# Substitutions in a minibinder against a MarR family regulator

The target is a MarR family EPS-associated transcriptional regulator from Betaproteobacteria.

Target sequence: MHSAPHRPMTPKDEAHFKLLRILELEPDITQRELARRLGVSMGKANYLLNGLIEKGLVKASNFSRGDHKLNKLIYLLTPAGFTNRVQLTRCYLARKEAEYEALHIEIESLRQAQLEAESKGL

Starting minibinder: NERLERLIARFETLRRKYREGRLSADAYIVALNYVISQLQQLEKETEDPELRRRVRRFRRRVERELISAFEARRRREEAAQ

A model of the two together, with the target as the first chain:
């Protein structure tokens, strides 16, 4: 029917998932590089990042090295951020597995049809 | 505190595996990030000021290790070019 009791992963959820995964590996990533990896404008990347911070999923922290010339801004996942990332991972994986299964079935159907046509000289 | 002790033991295990080459830099970074998040939560939950200060001090120790791991990974990637 038209609505399901479960909410499928939205494009916004997917963007949040990808952003959280990137920050897990590279907390000191620049917004420019983040935009590059997401394939979006710097303004869009900033908007997405601030949305996660506003939701309490990510926290920006300043880090001073022992060198008084360098300060780094880093983005660490909060406990809620890790929980959210795990849940989104489950949803993303489930969707990708379903897509893979459907594609595999389609490919096998085409292979069977091709083999049958060849055996009949069509 | 048992939770703090478990997180310290987890950190030491991760650090040992990483230094022995039995844990990739990427896996180490993700694991340390998670340990930091658990320490942040423990810090918020701890009412005893002395214990909270110990948790915060250890969290900062793990944060420094995380940044050091980033820098080591970046230098190795630059050297491979």
């Amino acid at each position: 029917m038209h609505s399901a009791p479960h909410r499928p992963m939205t494009p916004k959820d997917e963007a949040h998932f990808k952003l959280l995964r990137i920050l897990e590996l590279e907390p000191d990533i620049t917004q420019r590089e983040l935009a590059r990896r997401l394939g979006v404008s710097m303004g869009k990347a900033n908007y997405l990042l601030n949305g996660l911070i506003e939701k309490g999923l990510v926290k920006a922290s300043n880090f001073s090295r022992g060198d008084h010339k360098l300060n780094k801004l880093i983005y660490l996942l909060t406990p809620a951020g890790f929980t959210n990332r795990v849940q989104l991972t489950r949803c993303y994986l489930a969707r990708k597995e379903a897509e893979y299964e459907a594609l595999h079935i389609e490919i096998e159907s085409l292979r069977q049809a091709q083999l049958e046509a060849e055996s009949k000289g069509l | 505190n048992e939770r703090l002790e478990r997180l310290i033991a987890r950190f030491e295990t991760l650090r040992r595996k990483y230094r022995e080459g039995r844990l990739s830099a990427d896996a180490y970074i993700v694991a340390l990030n998670y340990v930091i998040s658990q320490l942040q939560q423990l810090e918020k939950e701890t009412e005893d000021p002395e214990l909270r200060r110990r948790v915060r001090r250890f969290r900062r120790r793990v944060e420094r290790e995380l940044i050091s791991a980033f820098e080591a990974r970046r230098r190795r990637e630059e050297a491979a070019q």

All structures and binding effects here are computed, not measured.

## Round 1: R74L

Arg74, on the binder's third helix, makes no steady contact with the target. With leucine there, predicted affinity decreases. The variant has no reliable pose, and no lost contact explains the result. The starting design stays in place.

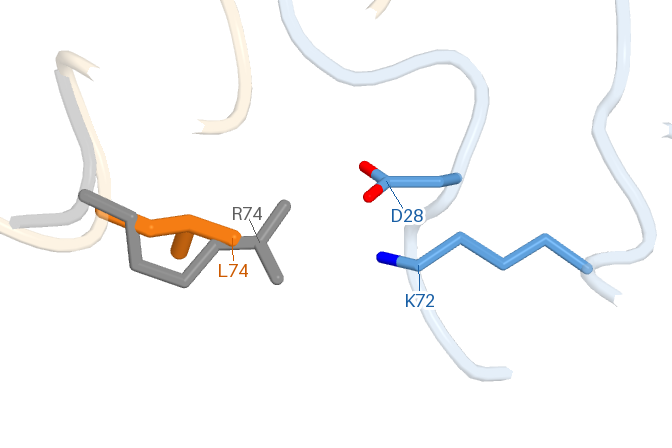
R74L overlaid on the earlier pose near target Asp28 and Lys72, with the old side chain gray, the new one orange and target residues blue. The close-ups each come from a single predicted structure, whose polar contacts are dashed; the text goes by what most predictions agree on, which may be fewer bonds.

## Round 2: F70Y

The binder's Phe70, also on helix 3, rests against the target's loop residues Pro27 and Asp28. Tyrosine is computed to be unfavorable and is not kept. The complex cannot be modelled with confidence. Tyrosine adds only a hydroxyl, so there may be little room beyond the tip of the ring.

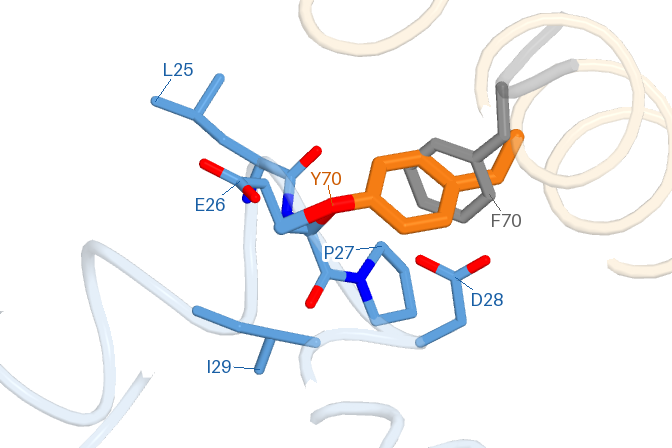
F70Y beside target Leu25, Glu26, Pro27, Asp28 and Ile29.

## Round 3: R73Y

Arg73 reaches from binder helix 3 to hydrogen-bond with the backbone of target Leu25. The modelled interaction gets weaker with tyrosine, and the pose becomes uncertain. A stiff aromatic side chain may suit this spot less well than a flexible, charged one. Arginine stays.

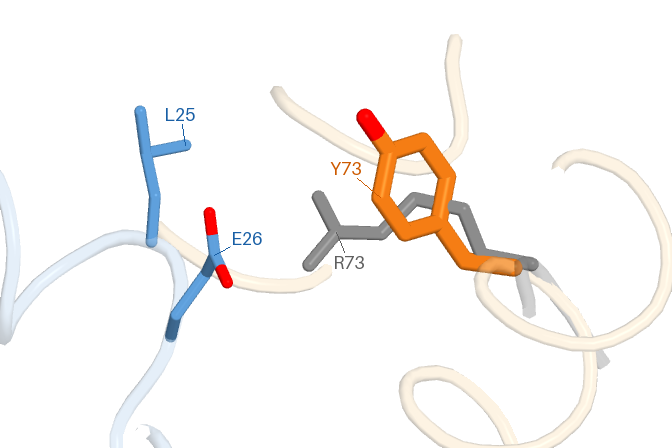
R73Y overlaid on the earlier pose, with target Leu25 and Glu26.

## Round 4: N33R

On binder helix 2, Asn33 hydrogen-bonds to the backbone of target Glu24 and lies against target Phe82. Arginine is predicted to diminish binding and is set aside. No dependable pose emerges, but a long, charged side chain is plausibly hard to fit so close to the target's backbone.

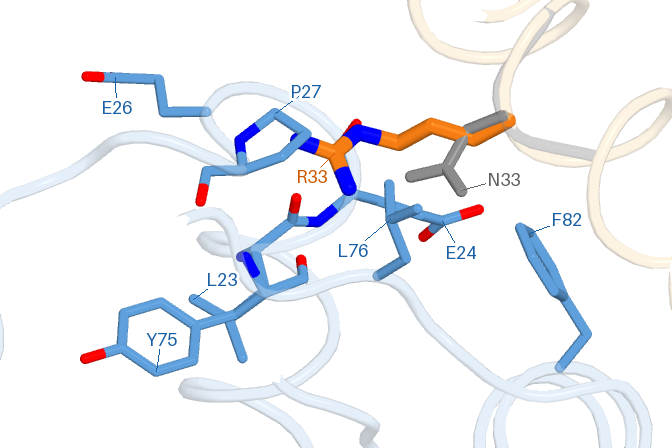
N33R overlaid on the earlier pose, among target Leu23, Glu24, Pro27, Leu76 and Phe82.

## Round 5: N33H

This substitution puts histidine in place of the same Asn33, which touches the target's Glu24 backbone and Phe82 ring. Predicted affinity increases, making this the best design so far.

His33 keeps those contacts, adds a hydrogen bond to the backbone of target Leu77, and packs against target Glu24, Pro27 and Leu76. The imidazole ring can both donate and accept hydrogen bonds while presenting a flat face. That probably lets it bridge separate stretches of backbone and fill the space between them.

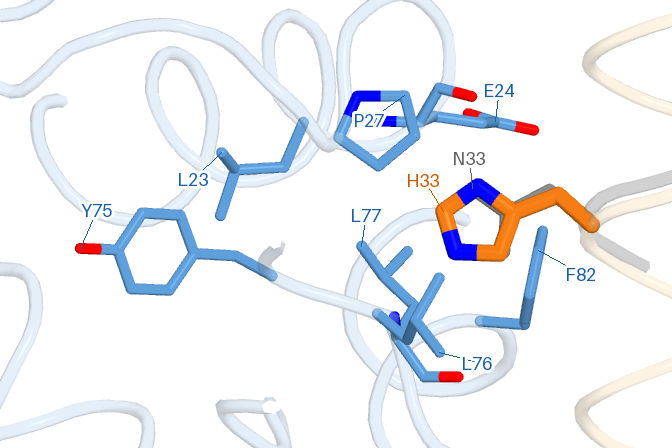
N33H among target Glu24, Pro27, Leu76, Leu77 and Phe82.

## Round 6: L66K

Leu66, on binder helix 3, only grazes target Pro27 and Leu76. Lysine is computed to be strongly unfavorable, so leucine is retained. The variant has no trustworthy pose. A charge beside these nonpolar residues would probably be costly to shield from water, and leucine may also support the binder's own fold.

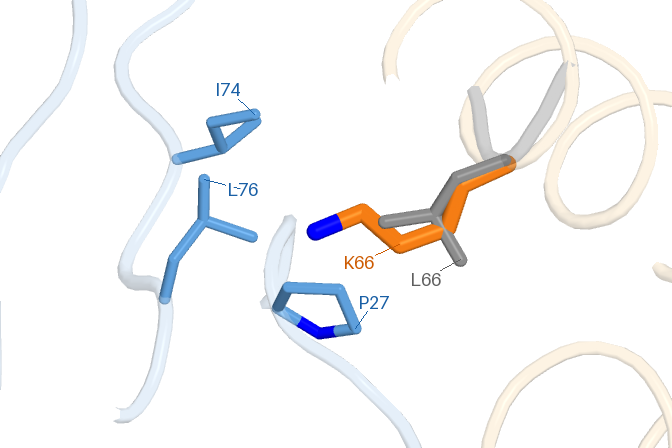
L66K overlaid on the earlier pose, with target Pro27, Ile74 and Leu76.

## Round 7: Q40E

The binder's Gln40, on helix 2, brushes the target's strand residues Lys59, Leu76 and Leu77. Glutamate leaves predicted affinity essentially unchanged and is not adopted. Glu40 does form a salt bridge with target Lys59, but the attraction may only repay the cost of drawing both charges partly out of water.

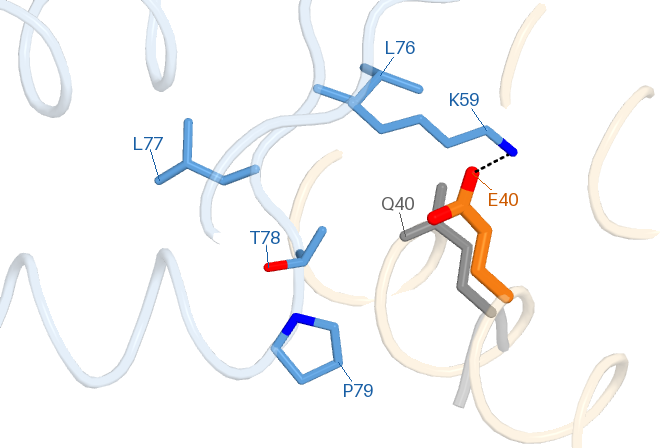
Q40E near target Lys59, Leu76, Leu77, Thr78 and Pro79.

## Round 8: R74I

In the best design so far, binder Arg74 now forms a salt bridge with target Asp28. Isoleucine weakens the modelled interaction and is dropped. Ile74 finds no steady partner on the target. Losing the bridge may contribute, but leucine also did poorly when no bridge was seen, suggesting a broader preference for a charged or polar side chain here.

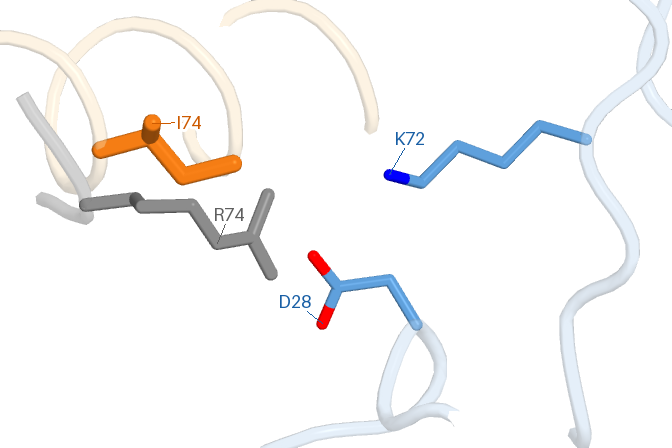
R74I with target Asp28 and Lys72.

## Round 9: Q40M

Methionine replaces binder Gln40, which lightly touches target Lys59, Leu76 and Leu77. The substitution is predicted to boost binding and joins His33 in the best design so far.

Met40 packs against target Leu76 and Thr78. Since glutamate's salt bridge brought no predicted gain, this patch seems to reward a flexible nonpolar chain more than a charge pair. The gain comes even though the binder's Arg59 now sits close to the target's like-charged Lys59.

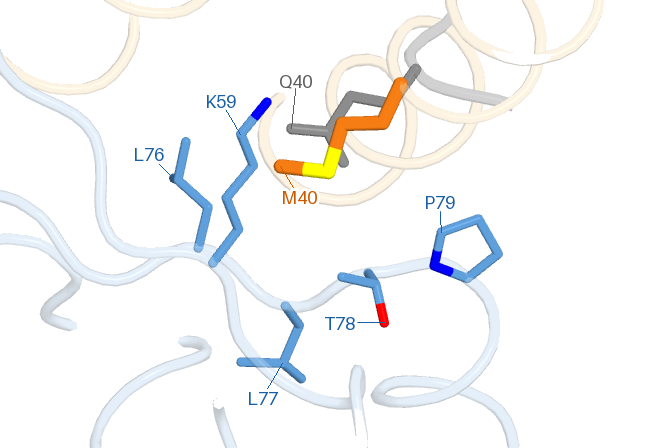
Q40M near target Lys59, Leu76, Leu77, Thr78 and Pro79.

## Round 10: R64G

Arg64, on binder helix 3, leans on the target's Phe63. Glycine makes no appreciable difference to predicted affinity. Gly64 hardly reaches the ring, and binder Ser37 loses contact with target Thr78, so neither contact appears essential. The best design so far keeps arginine.

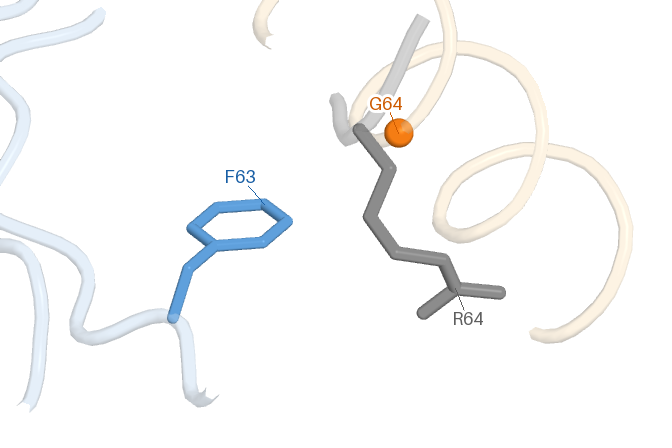
R64G beside target Phe63.

## Round 11: R60F+R64L+R73L

These substitutions all fall on binder helix 3. Arg60 has no steady target contact, Arg64 lies against target Phe63, and Arg73 hydrogen-bonds to the backbone of target Leu25. Together they cause a large decrease in predicted affinity, and none is carried forward.

The pose is unreliable, and no single substitution can be blamed. Exchanging so much charge for nonpolar surface may disturb the helix or the way it docks.

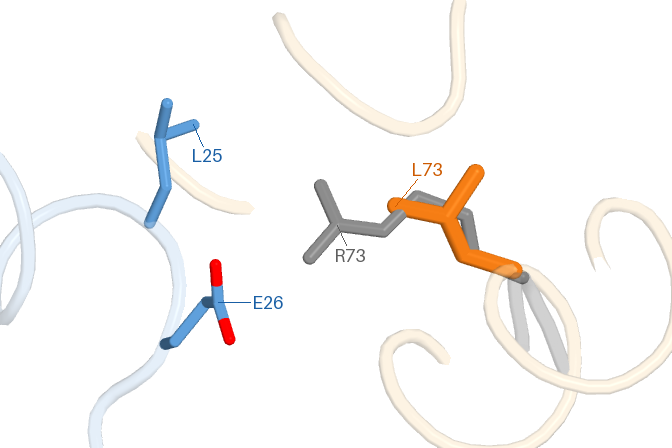
R73L overlaid on the earlier pose, with target Leu25 and Glu26.

## Round 12: R59F+F70H+R74K

Binder helix 3 is again the site. Its Arg59 is near the target's Lys59, its Phe70 packs against target Asp28, and its Arg74 now lies near target Lys72, also a like charge. The modelled interaction gets much stronger, and the whole set enters the best design so far.

The binder's Phe59 just touches target Ser61 and Leu76. His70 packs against target Glu26 and hydrogen-bonds to Asp28, while Lys74 has no steady contact. Elsewhere on the binder, Ile36 gains packing with target Leu76, Met40 with target Leu77, and Glu63 forms a hydrogen bond to target Ser61. Arg73 loses its bond to target Leu25.

Relief of charge repulsion and a compact polar ring at the acidic loop are both plausible reasons, but the credit cannot be divided among the substitutions.

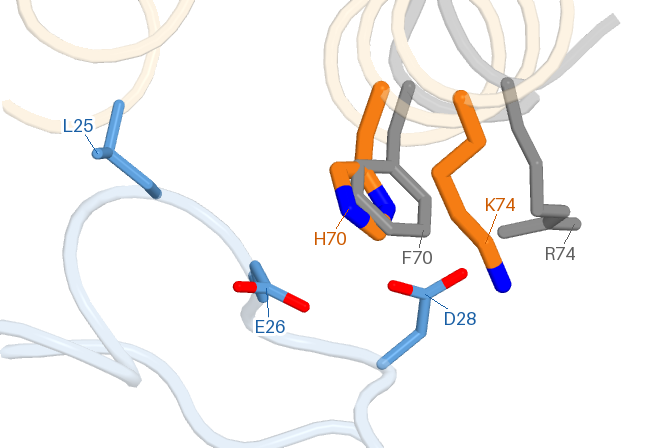
F70H and R74K with target Leu25, Glu26 and Asp28.

## Round 13: I36E

Ile36, on binder helix 2, packs against target Leu76. Glutamate is predicted to diminish binding sharply, so isoleucine stays. The binder adopts a different pose, in which Glu36 only skims target Pro79. A carboxylate is a poor partner for leucine, and the shift suggests that the original arrangement cannot accommodate it.

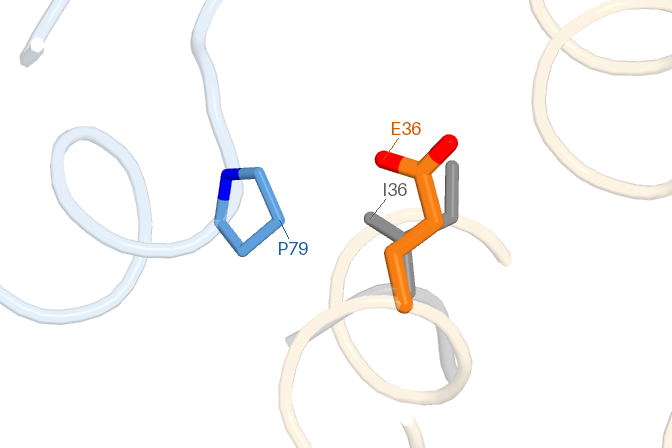
I36E near target Pro79, with the old binder overlaid on the new pose.

## Round 14: I67D

From binder helix 3, Ile67 contacts target Asp28, Phe63 and Ile74. Predicted affinity decreases steeply with aspartate, which is discarded. No convincing pose is found. Aspartate would probably give up the nonpolar packing and bring a negative charge next to target Asp28, and it is also a poor helix former.

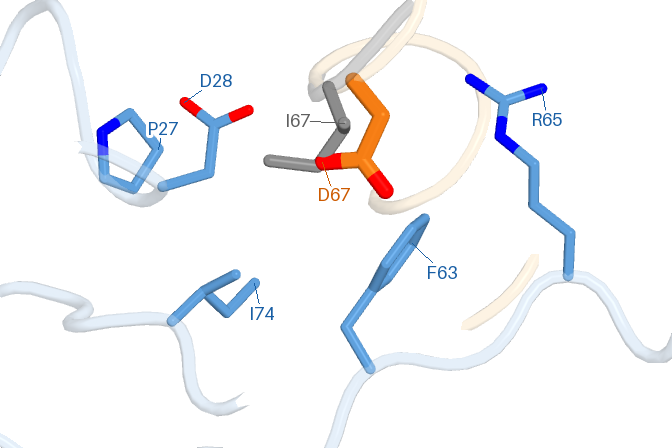
I67D overlaid on the earlier pose, among target Pro27, Asp28, Phe63, Arg65 and Ile74.

## Round 15: D26T

The binder's Asp26, on helix 2, sits against target Leu25. Threonine is computed to be about neutral and is not taken up. Thr26 makes only glancing contact with that leucine, suggesting that neither the charge nor close packing matters much at this position.

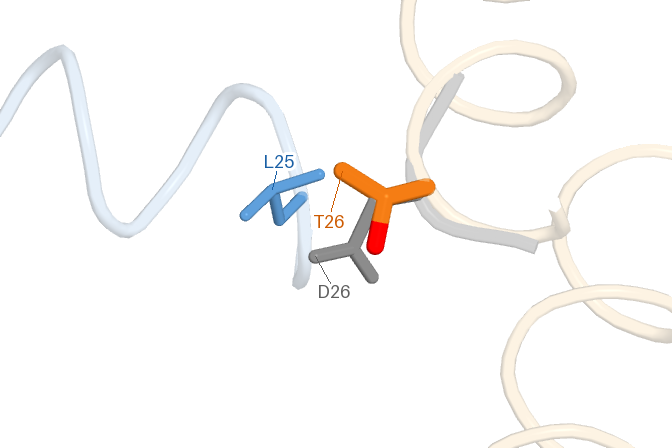
D26T beside target Leu25.

## Round 16: R64K

Binder Arg64 still rests on target Phe63. With lysine, the modelled interaction is about as strong as before, and arginine is kept. Lys64 packs on the same ring, while binder Met40 loses touch with target Leu77. Taken with the glycine result, this points to a tolerant position.

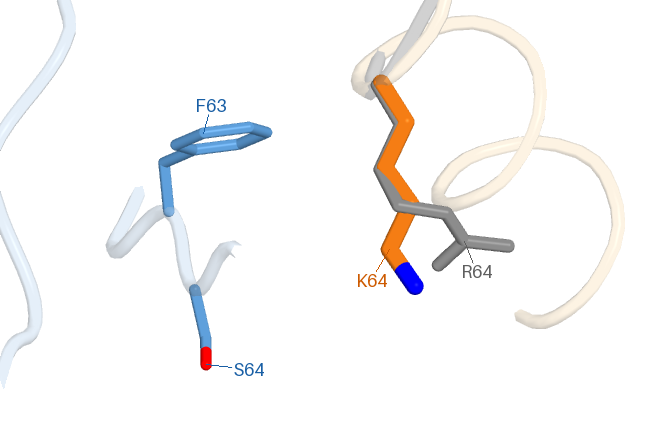
R64K with target Phe63 and Ser64.

## Round 17: E71R

Glu71, on binder helix 3, forms a salt bridge with target Arg65 but also lies near the like-charged target Asp28. Reversing the charge leaves predicted affinity about level, so glutamate remains.

Arg71 pairs with target Asp28 and now sits near the positive target residues Arg65 and Lys72. Binder Ile67 also gains contact with target Pro27, and binder His70 bonds to the backbone of target Leu25. On this mixed-charge surface, either sign probably meets offsetting attraction and repulsion.

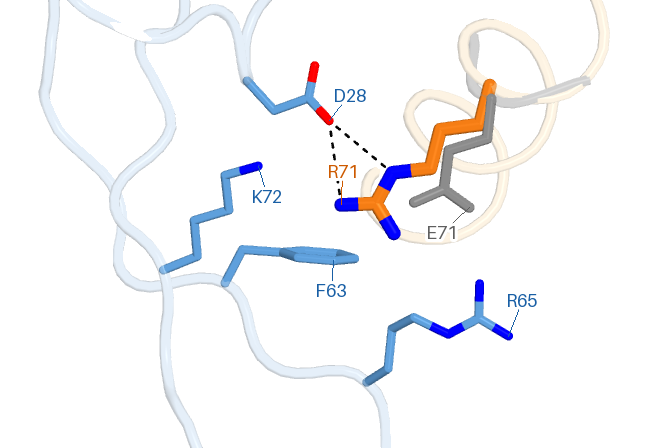
E71R among target Asp28, Phe63, Arg65 and Lys72.

## Round 18: H33Q

The binder's His33 hydrogen-bonds to the backbones of target Glu24 and Leu77, and packs against these residues, Leu76 and Phe82. Glutamine is computed to be unfavorable, and histidine is retained.

Gln33 bonds to the backbones of target Leu23 and Glu24 and still touches Phe82, but loses Leu76 and Leu77. New contacts from binder Ile67 to target Pro27, Glu71 to target Lys72 and Arg73 to target Leu25 do not compensate. Histidine's advantage probably lies in reaching the target's strand as well as its helix.

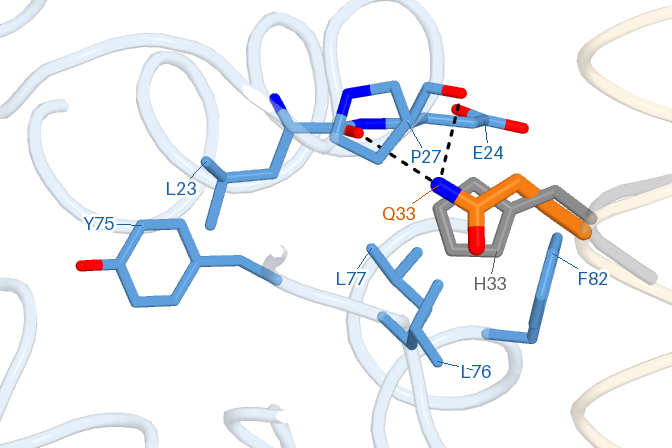
H33Q among target Leu23, Glu24, Leu76, Leu77 and Phe82.

## The resulting design

The overall best is the design from round 12, carrying N33H+Q40M+R59F+F70H+R74K. Its predicted affinity is far higher than that of the starting design, and its interface is modelled with confidence.

Final minibinder: NERLERLIARFETLRRKYREGRLSADAYIVALHYVISQLMQLEKETEDPELRRRVRRFFRRVERELISAHEARKRREEAAQ

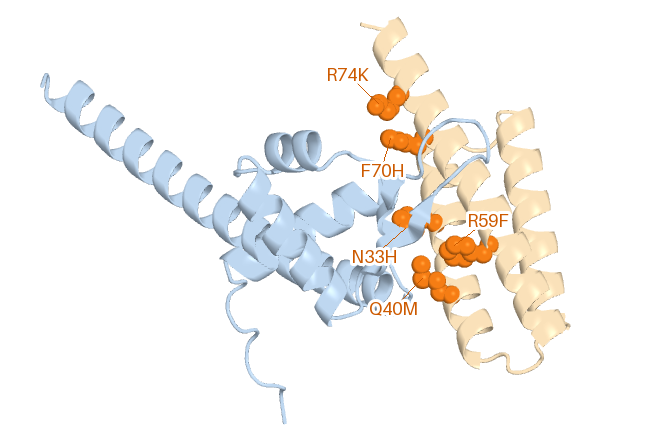
The whole final complex, with the target pale blue, the binder pale orange and side chains that differ from the start as orange spheres.

## What the predictions favor

On binder helix 2, the predictions favor histidine at position 33, linking the backbones of target Glu24 and Leu77 beside Phe82. They favor nonpolar side chains at 36 and 40, where isoleucine and methionine meet the strand around target Leu76. Binder Ile29 and Val30 cover target Leu25, and Tyr34 and Ser37 meet target Phe82, though these positions are untested.

On helix 3, nonpolar residues are favored at 66 and 67, facing target Pro27, Phe63 and Ile74. Histidine at 70, bonded to target Asp28, is supported only as part of a set with phenylalanine at 59 and lysine at 74. Positions 26, 64 and 71 tolerate the single substitutions tried.

The clearest thing to avoid is a charge at binder positions 36, 66 or 67. The predictions also disfavor arginine or glutamine in place of histidine at 33, tyrosine at 70 or 73, leucine or isoleucine at 74, and making 60, 64 and 73 nonpolar together. New salt bridges at 40 and 71 bring no predicted gain, so close packing and well-placed hydrogen bonds appear to count for more on this target.